Interviewer: The target is an HD domain-containing protein from Actinomycetes: MTRVAAQAARYARTVDPRRRDALIAAAWLHDIGYVPALRDTGFHPVDGARYLRARGWPEEVCALVAHHSGARYIAAERGIDEALSDFTFVEDEVTDAVTLADQTSSPTGHTVMDVEDRMRDMLDRHGPDSPHHRAHPKRASYFRAVRDRVGRRLDADDAGAPNPV

The starting design is a 65-residue minibinder: MTKEQKKLYKKKEKEAKELTKIINKQFKKGNLDFSKFKKELEEFAIMLSFLKYLMENFFDFDFDF

A model of the two together, with the target as the first chain:
């Protein structure tokens, strides 16, 4: 989690300045649903988002937490996409930034990982018939697209151009 | 898992719950400014990392990602 916040700060310049506070909040809070007292569905993106919504956090932050790291692809394969559908998904620069920050951080938040290595680590921890393996073709394609979009936004910012959509 | 490990997990679980309350208090003061509660967020992140470590190593817990 601490590493995810650092990675999010690295990508913050790819995001409209008015939305950076939401990005940083989501990066710090994305795994809050793992706190056992917050357990609801047992799916941490939803459990975290439900908790934050119940406490009056801005809907943008709740939705970023709910949908971080392509949660919808895992939810579909686990048969829990109805619970996730309570949170609006928007594929934009902020969702891209929080997702890449998470997917370039080790699962416990201690080290930086390449996106490909992070995906391999996740697959190694789950069985070949798992929802994670079934979701992998679509979810991996999504992560690679996110990496490419954030990379292009970083390049555009370095050149002084407006960030692409 | 040993009695000592289980007791440590329960202690950290309670501490994490208390830290979520502190974070919500800071938010209810209208404070999304990360710089104003960075210390509390860092403490929470460290605690949650430790909980996840215990879950991975001692509880056969599968992380969602």
């Amino acid at each position: 989690m601490t590493r995810v916040a650092a990675q999010a700060a690295r990508y913050a310049r790819t995001v409209d300045p008015r939305r950076r506070d939401a990005l940083i909040a989501a990066a710090w809070l994305h795994d809050i649903g793992y706190v056992p007292a917050l357990r609801d569905t047992g799916f941490h993106p939803v459990d975290g988002a439900r908790y934050l919504r119940a406490r009056g956090w801005p809907e943008e932050v709740c939705a970023l937490v709910a949908h971080h790291s392509g949660a919808r692809y895992i939810a579909a394969e686990r048969g829990i996409d109805e619970a996730l559908s309570d949170f609006t998904f928007v594929e934009d620069e902020v969702t891209d930034a929080v997702t890449l920050a998470d997917q370039t951080s080790s699962p416990t938040g201690h080290t930086v990982m390449d996106v490909e290595d992070r995906m391999r680590d996740m697959l190694d921890r789950h069985g070949p018939d798992s929802p994670h393996h079934r979701a992998h073709p679509k979810r991996a394609s999504y992560f690679r697209a996110v990496r490419d979009r954030v990379g292009r936004r970083l390049d555009a910012d370095d050149a002084g151009a407006p960030n692409p959509v | 898992m040993t009695k000592e490990q289980k007791k440590l997990y329960k202690k950290k679980e309670k501490e994490a719950k208390e830290l979520t309350k502190i974070i919500n208090k800071q938010f209810k003061k209208g404070n999304l400014d990360f710089s104003k509660f960075k210390k509390e967020l860092e403490e929470f992140a460290i605690m949650l990392s430790f909980l996840k470590y215990l879950m991975e190593n001692f509880f056969d817990f599968d992380f969602d990602f």

Where do they meet?

Designer: The binder's first helix lies along the target's V35, P36, A37, Y51 and W57. Its second helix covers target W28, D31, I32 and Y34, and its tail reaches toward target H44. All the structures and effects here are computed, and none is confirmed by experiment.

Interviewer: What's the verdict on the binder edits L41F, E42L and S49N together?

Designer: Very unfavourable, with much weaker predicted binding. In the starting design, L41 and E42 rest against target W28, and S49 hydrogen-bonds to the backbone of target T108. The variant has no reliable pose, so its contacts can't tell us which edit is responsible.

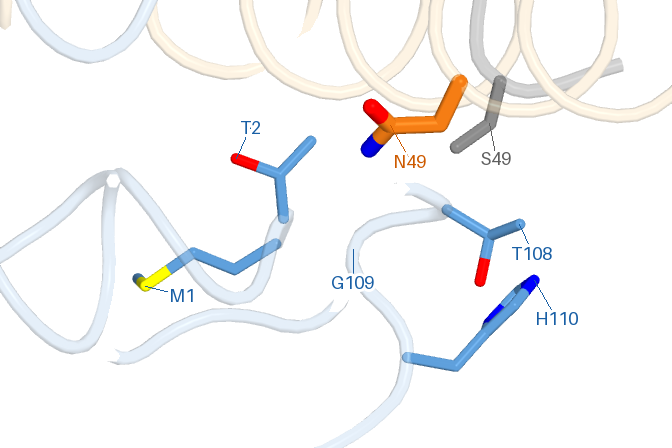
S49N near target M1, T2 and T108, with the old side chain gray, the new one orange and target residues blue. These views use one predicted model apiece and draw its polar contacts as dashes; the discussion ignores those that don't recur across predictions.

Interviewer: Does K52M, in the second helix, bind more or less avidly than the starting design?

Designer: More avidly, by prediction. The lysine makes a salt bridge with target D31, hydrogen-bonds to the backbone of P107 and leans on Y34. Methionine keeps only the Y34 contact, while binder L32 picks up target D21. Perhaps the polar bonds don't repay the cost of stripping water from a charged group. This becomes the working design.

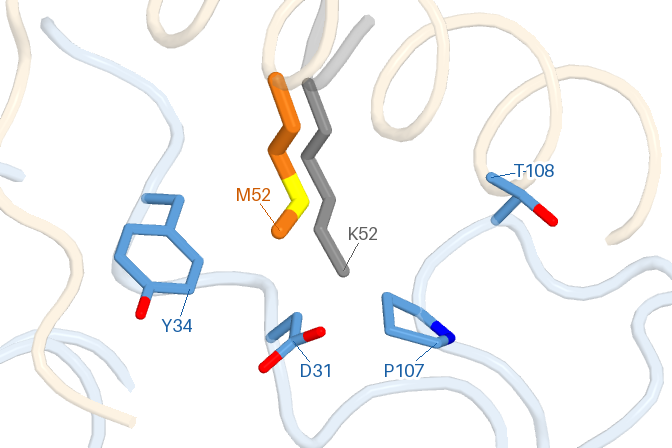
K52M with target D31, Y34, P107 and T108.

Interviewer: Would F63V, in the tail, be a gain or a loss?

Designer: A predicted loss. Valine still touches target Y34, but its backbone hydrogen bond moves from target H132 to H126, and binder D62 loses its own bond to H126. The smaller, branched side chain may seat the tail less well, so F63 stays.

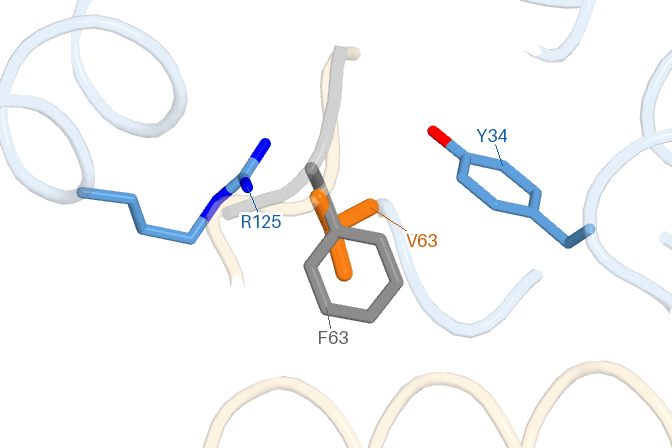
F63V with target Y34 and R125.

Interviewer: What's the verdict on N24T, in the first helix?

Designer: Neutral, with predicted binding about unchanged. Asparagine hydrogen-bonds to target Y51 and W57. Threonine instead nestles against Y51, L52 and W57, bonding to W57 through its own backbone. The exchange seems roughly even, and the working design keeps N24.

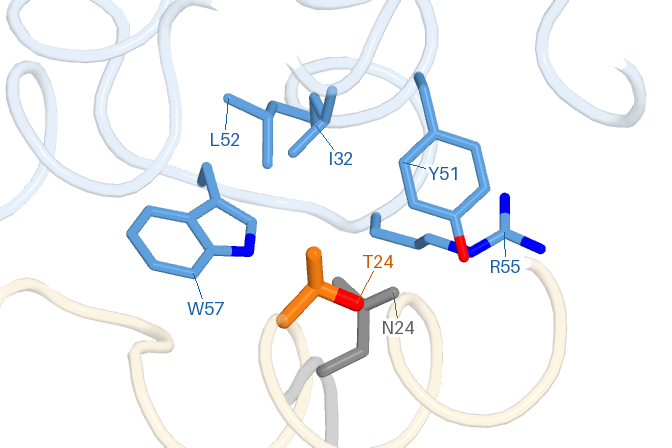
N24T with target Y51, L52, R55 and W57.

Interviewer: With E13R, K28M and L41I, is binding more or less avid?

Designer: Far less avid, in the prediction. Beforehand, binder E13 sits against target P36, K28 grazes target R55, and L41 meets target W28. Afterwards no dependable pose emerges. Both variants that alter L41 have now fared badly, but each carries other edits, so that is only grounds for suspicion.

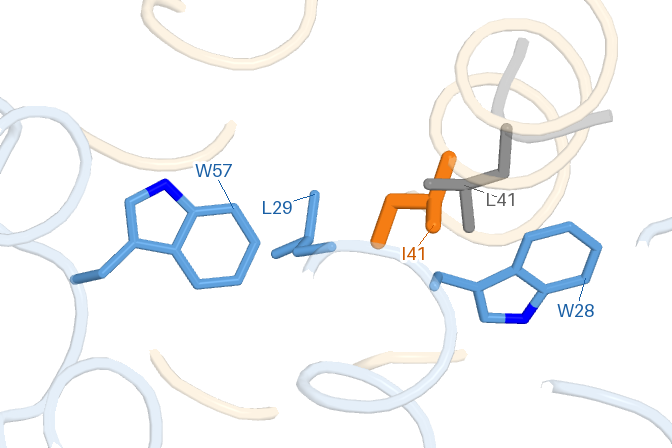
L41I with target W28, L29 and W57.

Interviewer: Is M55Q a gain or a loss?

Designer: A computed loss. Methionine, in the second helix, only brushes target Y34, whereas glutamine hydrogen-bonds to its backbone. Elsewhere contacts reshuffle, with binder T20 leaving target I32 and V35. The new bond may not make up for putting a polar amide beside a largely nonpolar patch. M55 stays.

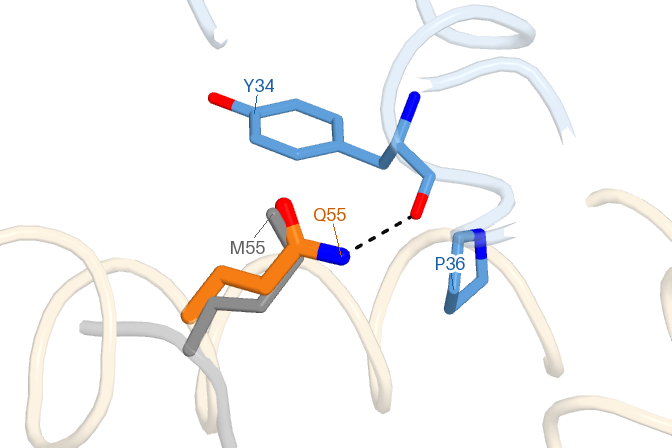
M55Q with target Y34 and P36, the old binder laid onto the new pose.

Interviewer: How do Y9L, E42D and F63Q fare together?

Designer: Unfavourably, with weaker predicted binding. Position 9 gives up a faint touch on target P36, the shorter D42 hardly reaches target W28, and Q63 loses the phenylalanine's contacts with target Y34 and H132. All three pull back from the target, so I can't single one out.

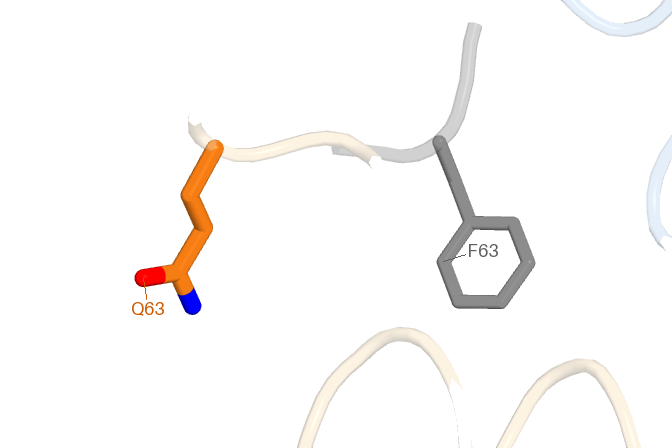
F63Q, with the old binder laid onto the new pose and no target residue close enough to draw.

Interviewer: Does K21Q bind more or less avidly than the working design?

Designer: About equally avidly, as modelled. The lysine, in the first helix, just skims target Y51, and glutamine makes no lasting contact. Little seems to depend on this position in this pose, and the edit isn't kept.

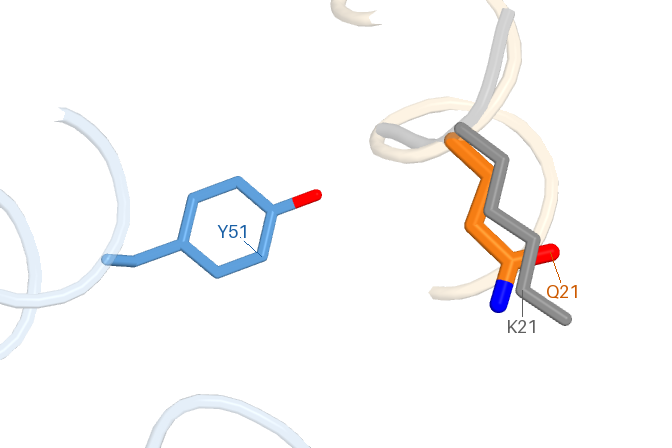
K21Q with target Y51.

Interviewer: Would N24I, F27Y and M52K together be a gain or a loss?

Designer: A large predicted loss. Isoleucine can't make N24's side-chain hydrogen bonds to target Y51 and W57, tyrosine adds a hydroxyl to the ring lying on target G56, W57 and P58, and M52K undoes the earlier improvement. With no trustworthy pose for the variant, their shares can't be separated.

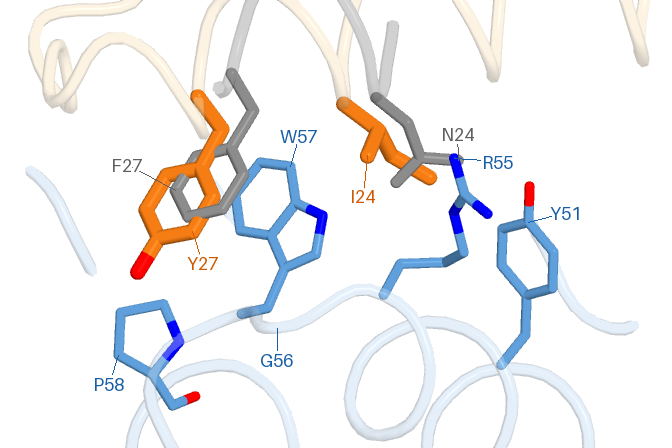
F27Y and N24I with target Y51, R55, G56, W57 and P58.

Interviewer: What's the verdict on F27L?

Designer: Unfavourable: computed binding weakens. Leucine keeps target G56 and W57 but no longer reaches P58, and binder L32 comes away from target D21 and W57. This end of the first helix probably needs the broad, flat surface of an aromatic ring. The working design still carries only K52M.

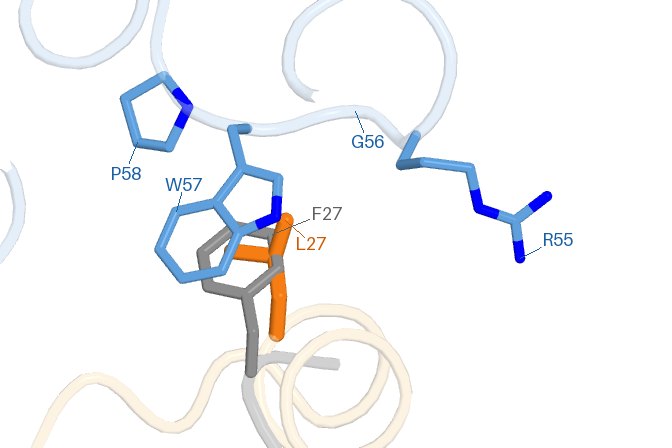
F27L with target G56, W57 and P58.

Interviewer: And K17F, K21Q and F27Y together, more avid or less?

Designer: Far more avid, by prediction, and the pose shifts. Where K17 touches only target A37, F17 spreads over V35, A37, L38 and Y51, a patch well suited to a nonpolar ring. Q21 now hydrogen-bonds to target R55. Y27 leaves target G56, keeps W57 and P58, and adds D21, A22, A25 and V61.

Interviewer: Can any one edit take the credit?

Designer: No. K21Q alone is neutral in the earlier pose, F27Y also appears in a variant that fares badly, and K17F hasn't been isolated. All three join K52M in the working design.

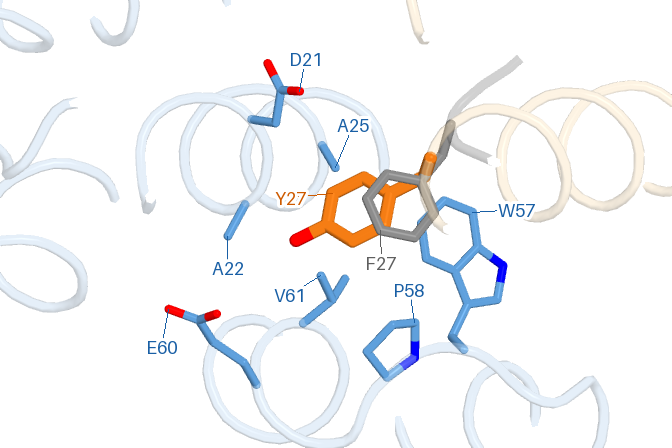
F27Y with target D21, A22, A25, W57, P58 and V61, the old binder laid onto the new pose.

Interviewer: Is S49E a gain or a loss?

Designer: Neither one, in the prediction. Serine's hydrogen bond to the backbone of target T108 gives way to glutamate resting against the same residue. That bond therefore looks replaceable, but the edit brings no advantage and S49 stays.

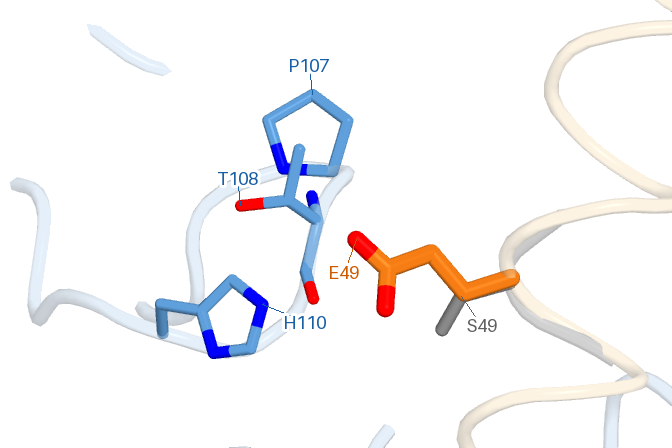
S49E with target P107, T108 and H110.

Interviewer: What's the verdict on T20I, M55Q and F65Y?

Designer: Strongly unfavourable for predicted binding, and the pose moves. I20 presses on target V35, L38 and Y51, where threonine makes only glancing contact with the site. Q55 loosens methionine's hold on target Y34, and the previously free position 65 reaches target H44 and R139. Meanwhile binder F17 loses target V35, and Q21 loses its bond to R55. Isoleucine may compete with F17 for the same patch, though M55Q is already unfavourable alone.

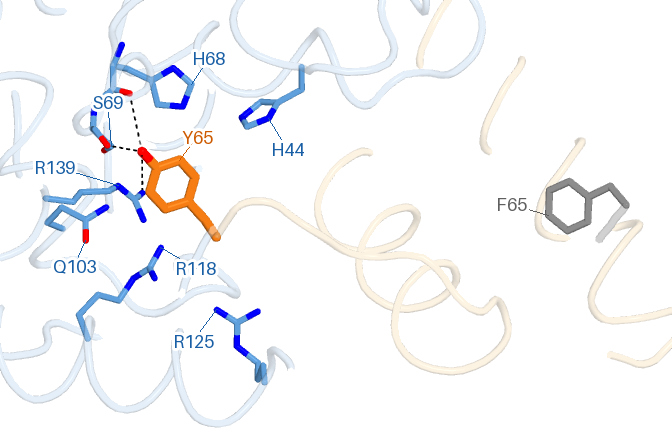
F65Y with target H44, H68, R125 and R139, the old binder laid onto the new pose.

Interviewer: Does D62E bind more or less avidly?

Designer: Equally avidly, near enough, as computed. Neither acid holds a stable contact with the target from this tail position. An extra methylene with the same charge presumably changes little, and D62 remains.

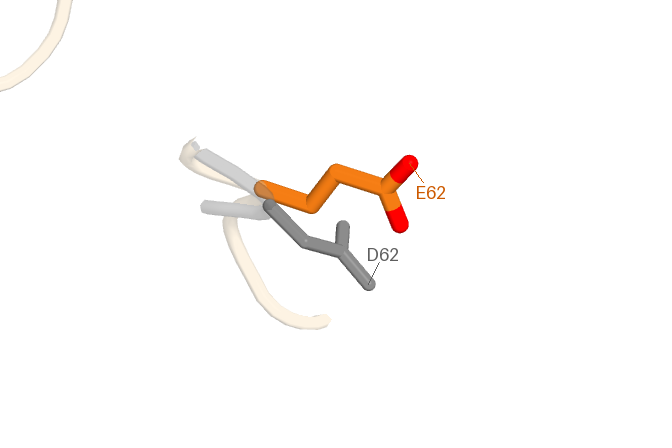
D62E, with no target residue close enough to draw.

Interviewer: Would F17L, N24S and E56D be a gain or a loss?

Designer: A large predicted loss. L17 keeps target L38 and Y51 but drops V35 and A37. S24 still touches target W57 but lacks asparagine's hydrogen bond to the R55 backbone, and D56 loses glutamate's bond to target Y34. Each side chain is smaller, so lost reach is a plausible cause, though no single edit is isolated.

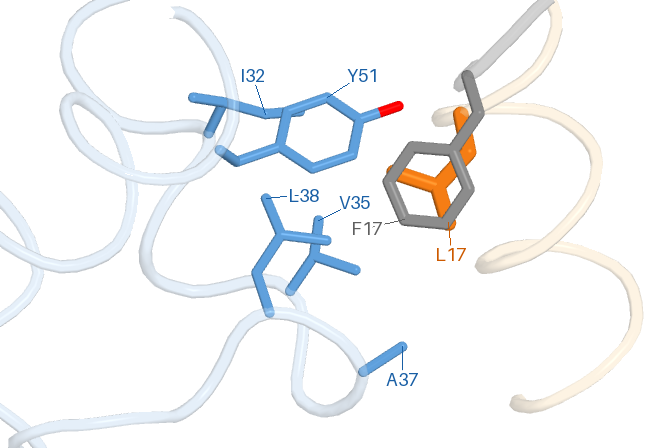
F17L with target V35, A37, L38 and Y51.

Interviewer: What's the verdict on E42D by itself?

Designer: Unfavourable, with weaker modelled binding. Glutamate hydrogen-bonds to the backbone of target M1. Aspartate keeps that bond and adds one to T2, while binder F34 loses target D21. The local contacts don't explain the drop. Aspartate's poorer fit to a helix might, and E42 stays.

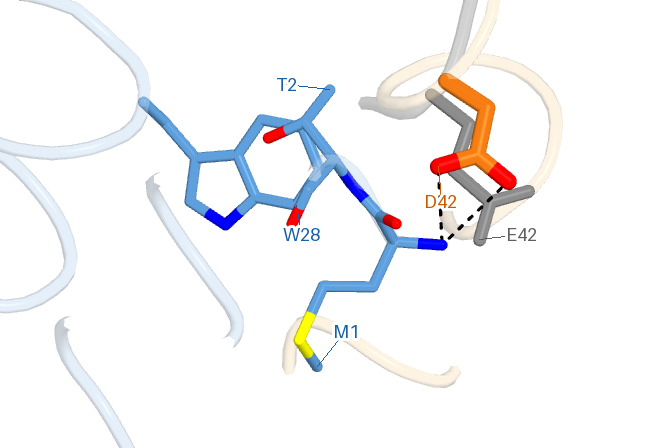
E42D with target M1, T2 and W28.

Interviewer: Does F65Y alone make binding more or less avid?

Designer: About equally avid, by prediction, so it isn't kept. Phenylalanine has no settled contact, and tyrosine finds target A37 to little effect. That suggests the earlier loss with T20I and M55Q owes more to those edits than to this one.

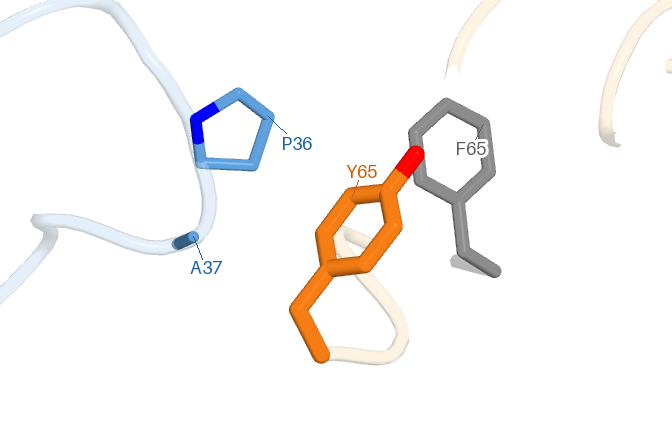
F65Y with target P36 and A37, the old binder laid onto the new pose.

Interviewer: Which design is best overall?

Designer: The one carrying K17F, K21Q, F27Y and K52M, with a confidently modelled interface and far better predicted binding than the start: MTKEQKKLYKKKEKEAFELTQIINKQYKKGNLDFSKFKKELEEFAIMLSFLMYLMENFFDFDFDF

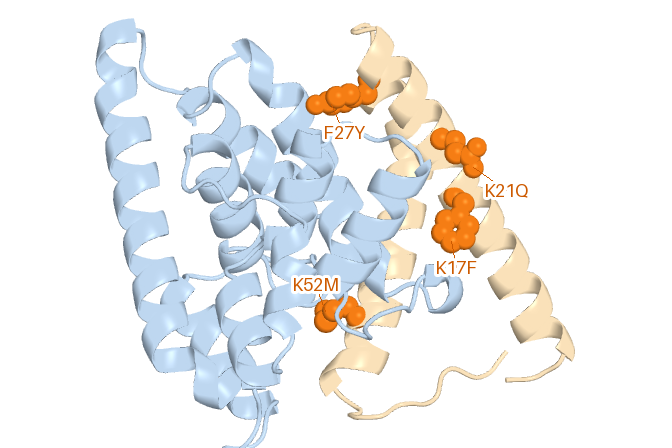
The whole final complex, target pale blue and binder pale orange, with side chains that differ from the start as orange spheres.

Interviewer: So what does this target want from a binder?

Designer: The predictions favor broad nonpolar coverage from both helices. On the first, that means an aromatic ring at 17 over target V35, A37, L38 and Y51, and another at 27 against W57 and P58. Between them, the binder's amides at 21 and 24 hydrogen-bond to target R55.

On the second helix, they favor methionine over lysine at 52 and over glutamine at 55, both beside target Y34. Binder F34, L41, F44, A45 and L48 cover the target helix around W28 and I32, although none is varied alone. Glutamate suits 42 better than aspartate, and E56 supplies a hydrogen bond to target Y34. Binder positions 49, 62 and 65 tolerate the substitutions tried.

The predictions argue against shrinking the rings at 27 and 63 and, less certainly, against shortening 17, 24 and 56 together or crowding F17 from position 20. They also warn against trusting an added hydrogen bond or salt bridge on sight, since here such bonds can accompany weaker computed binding.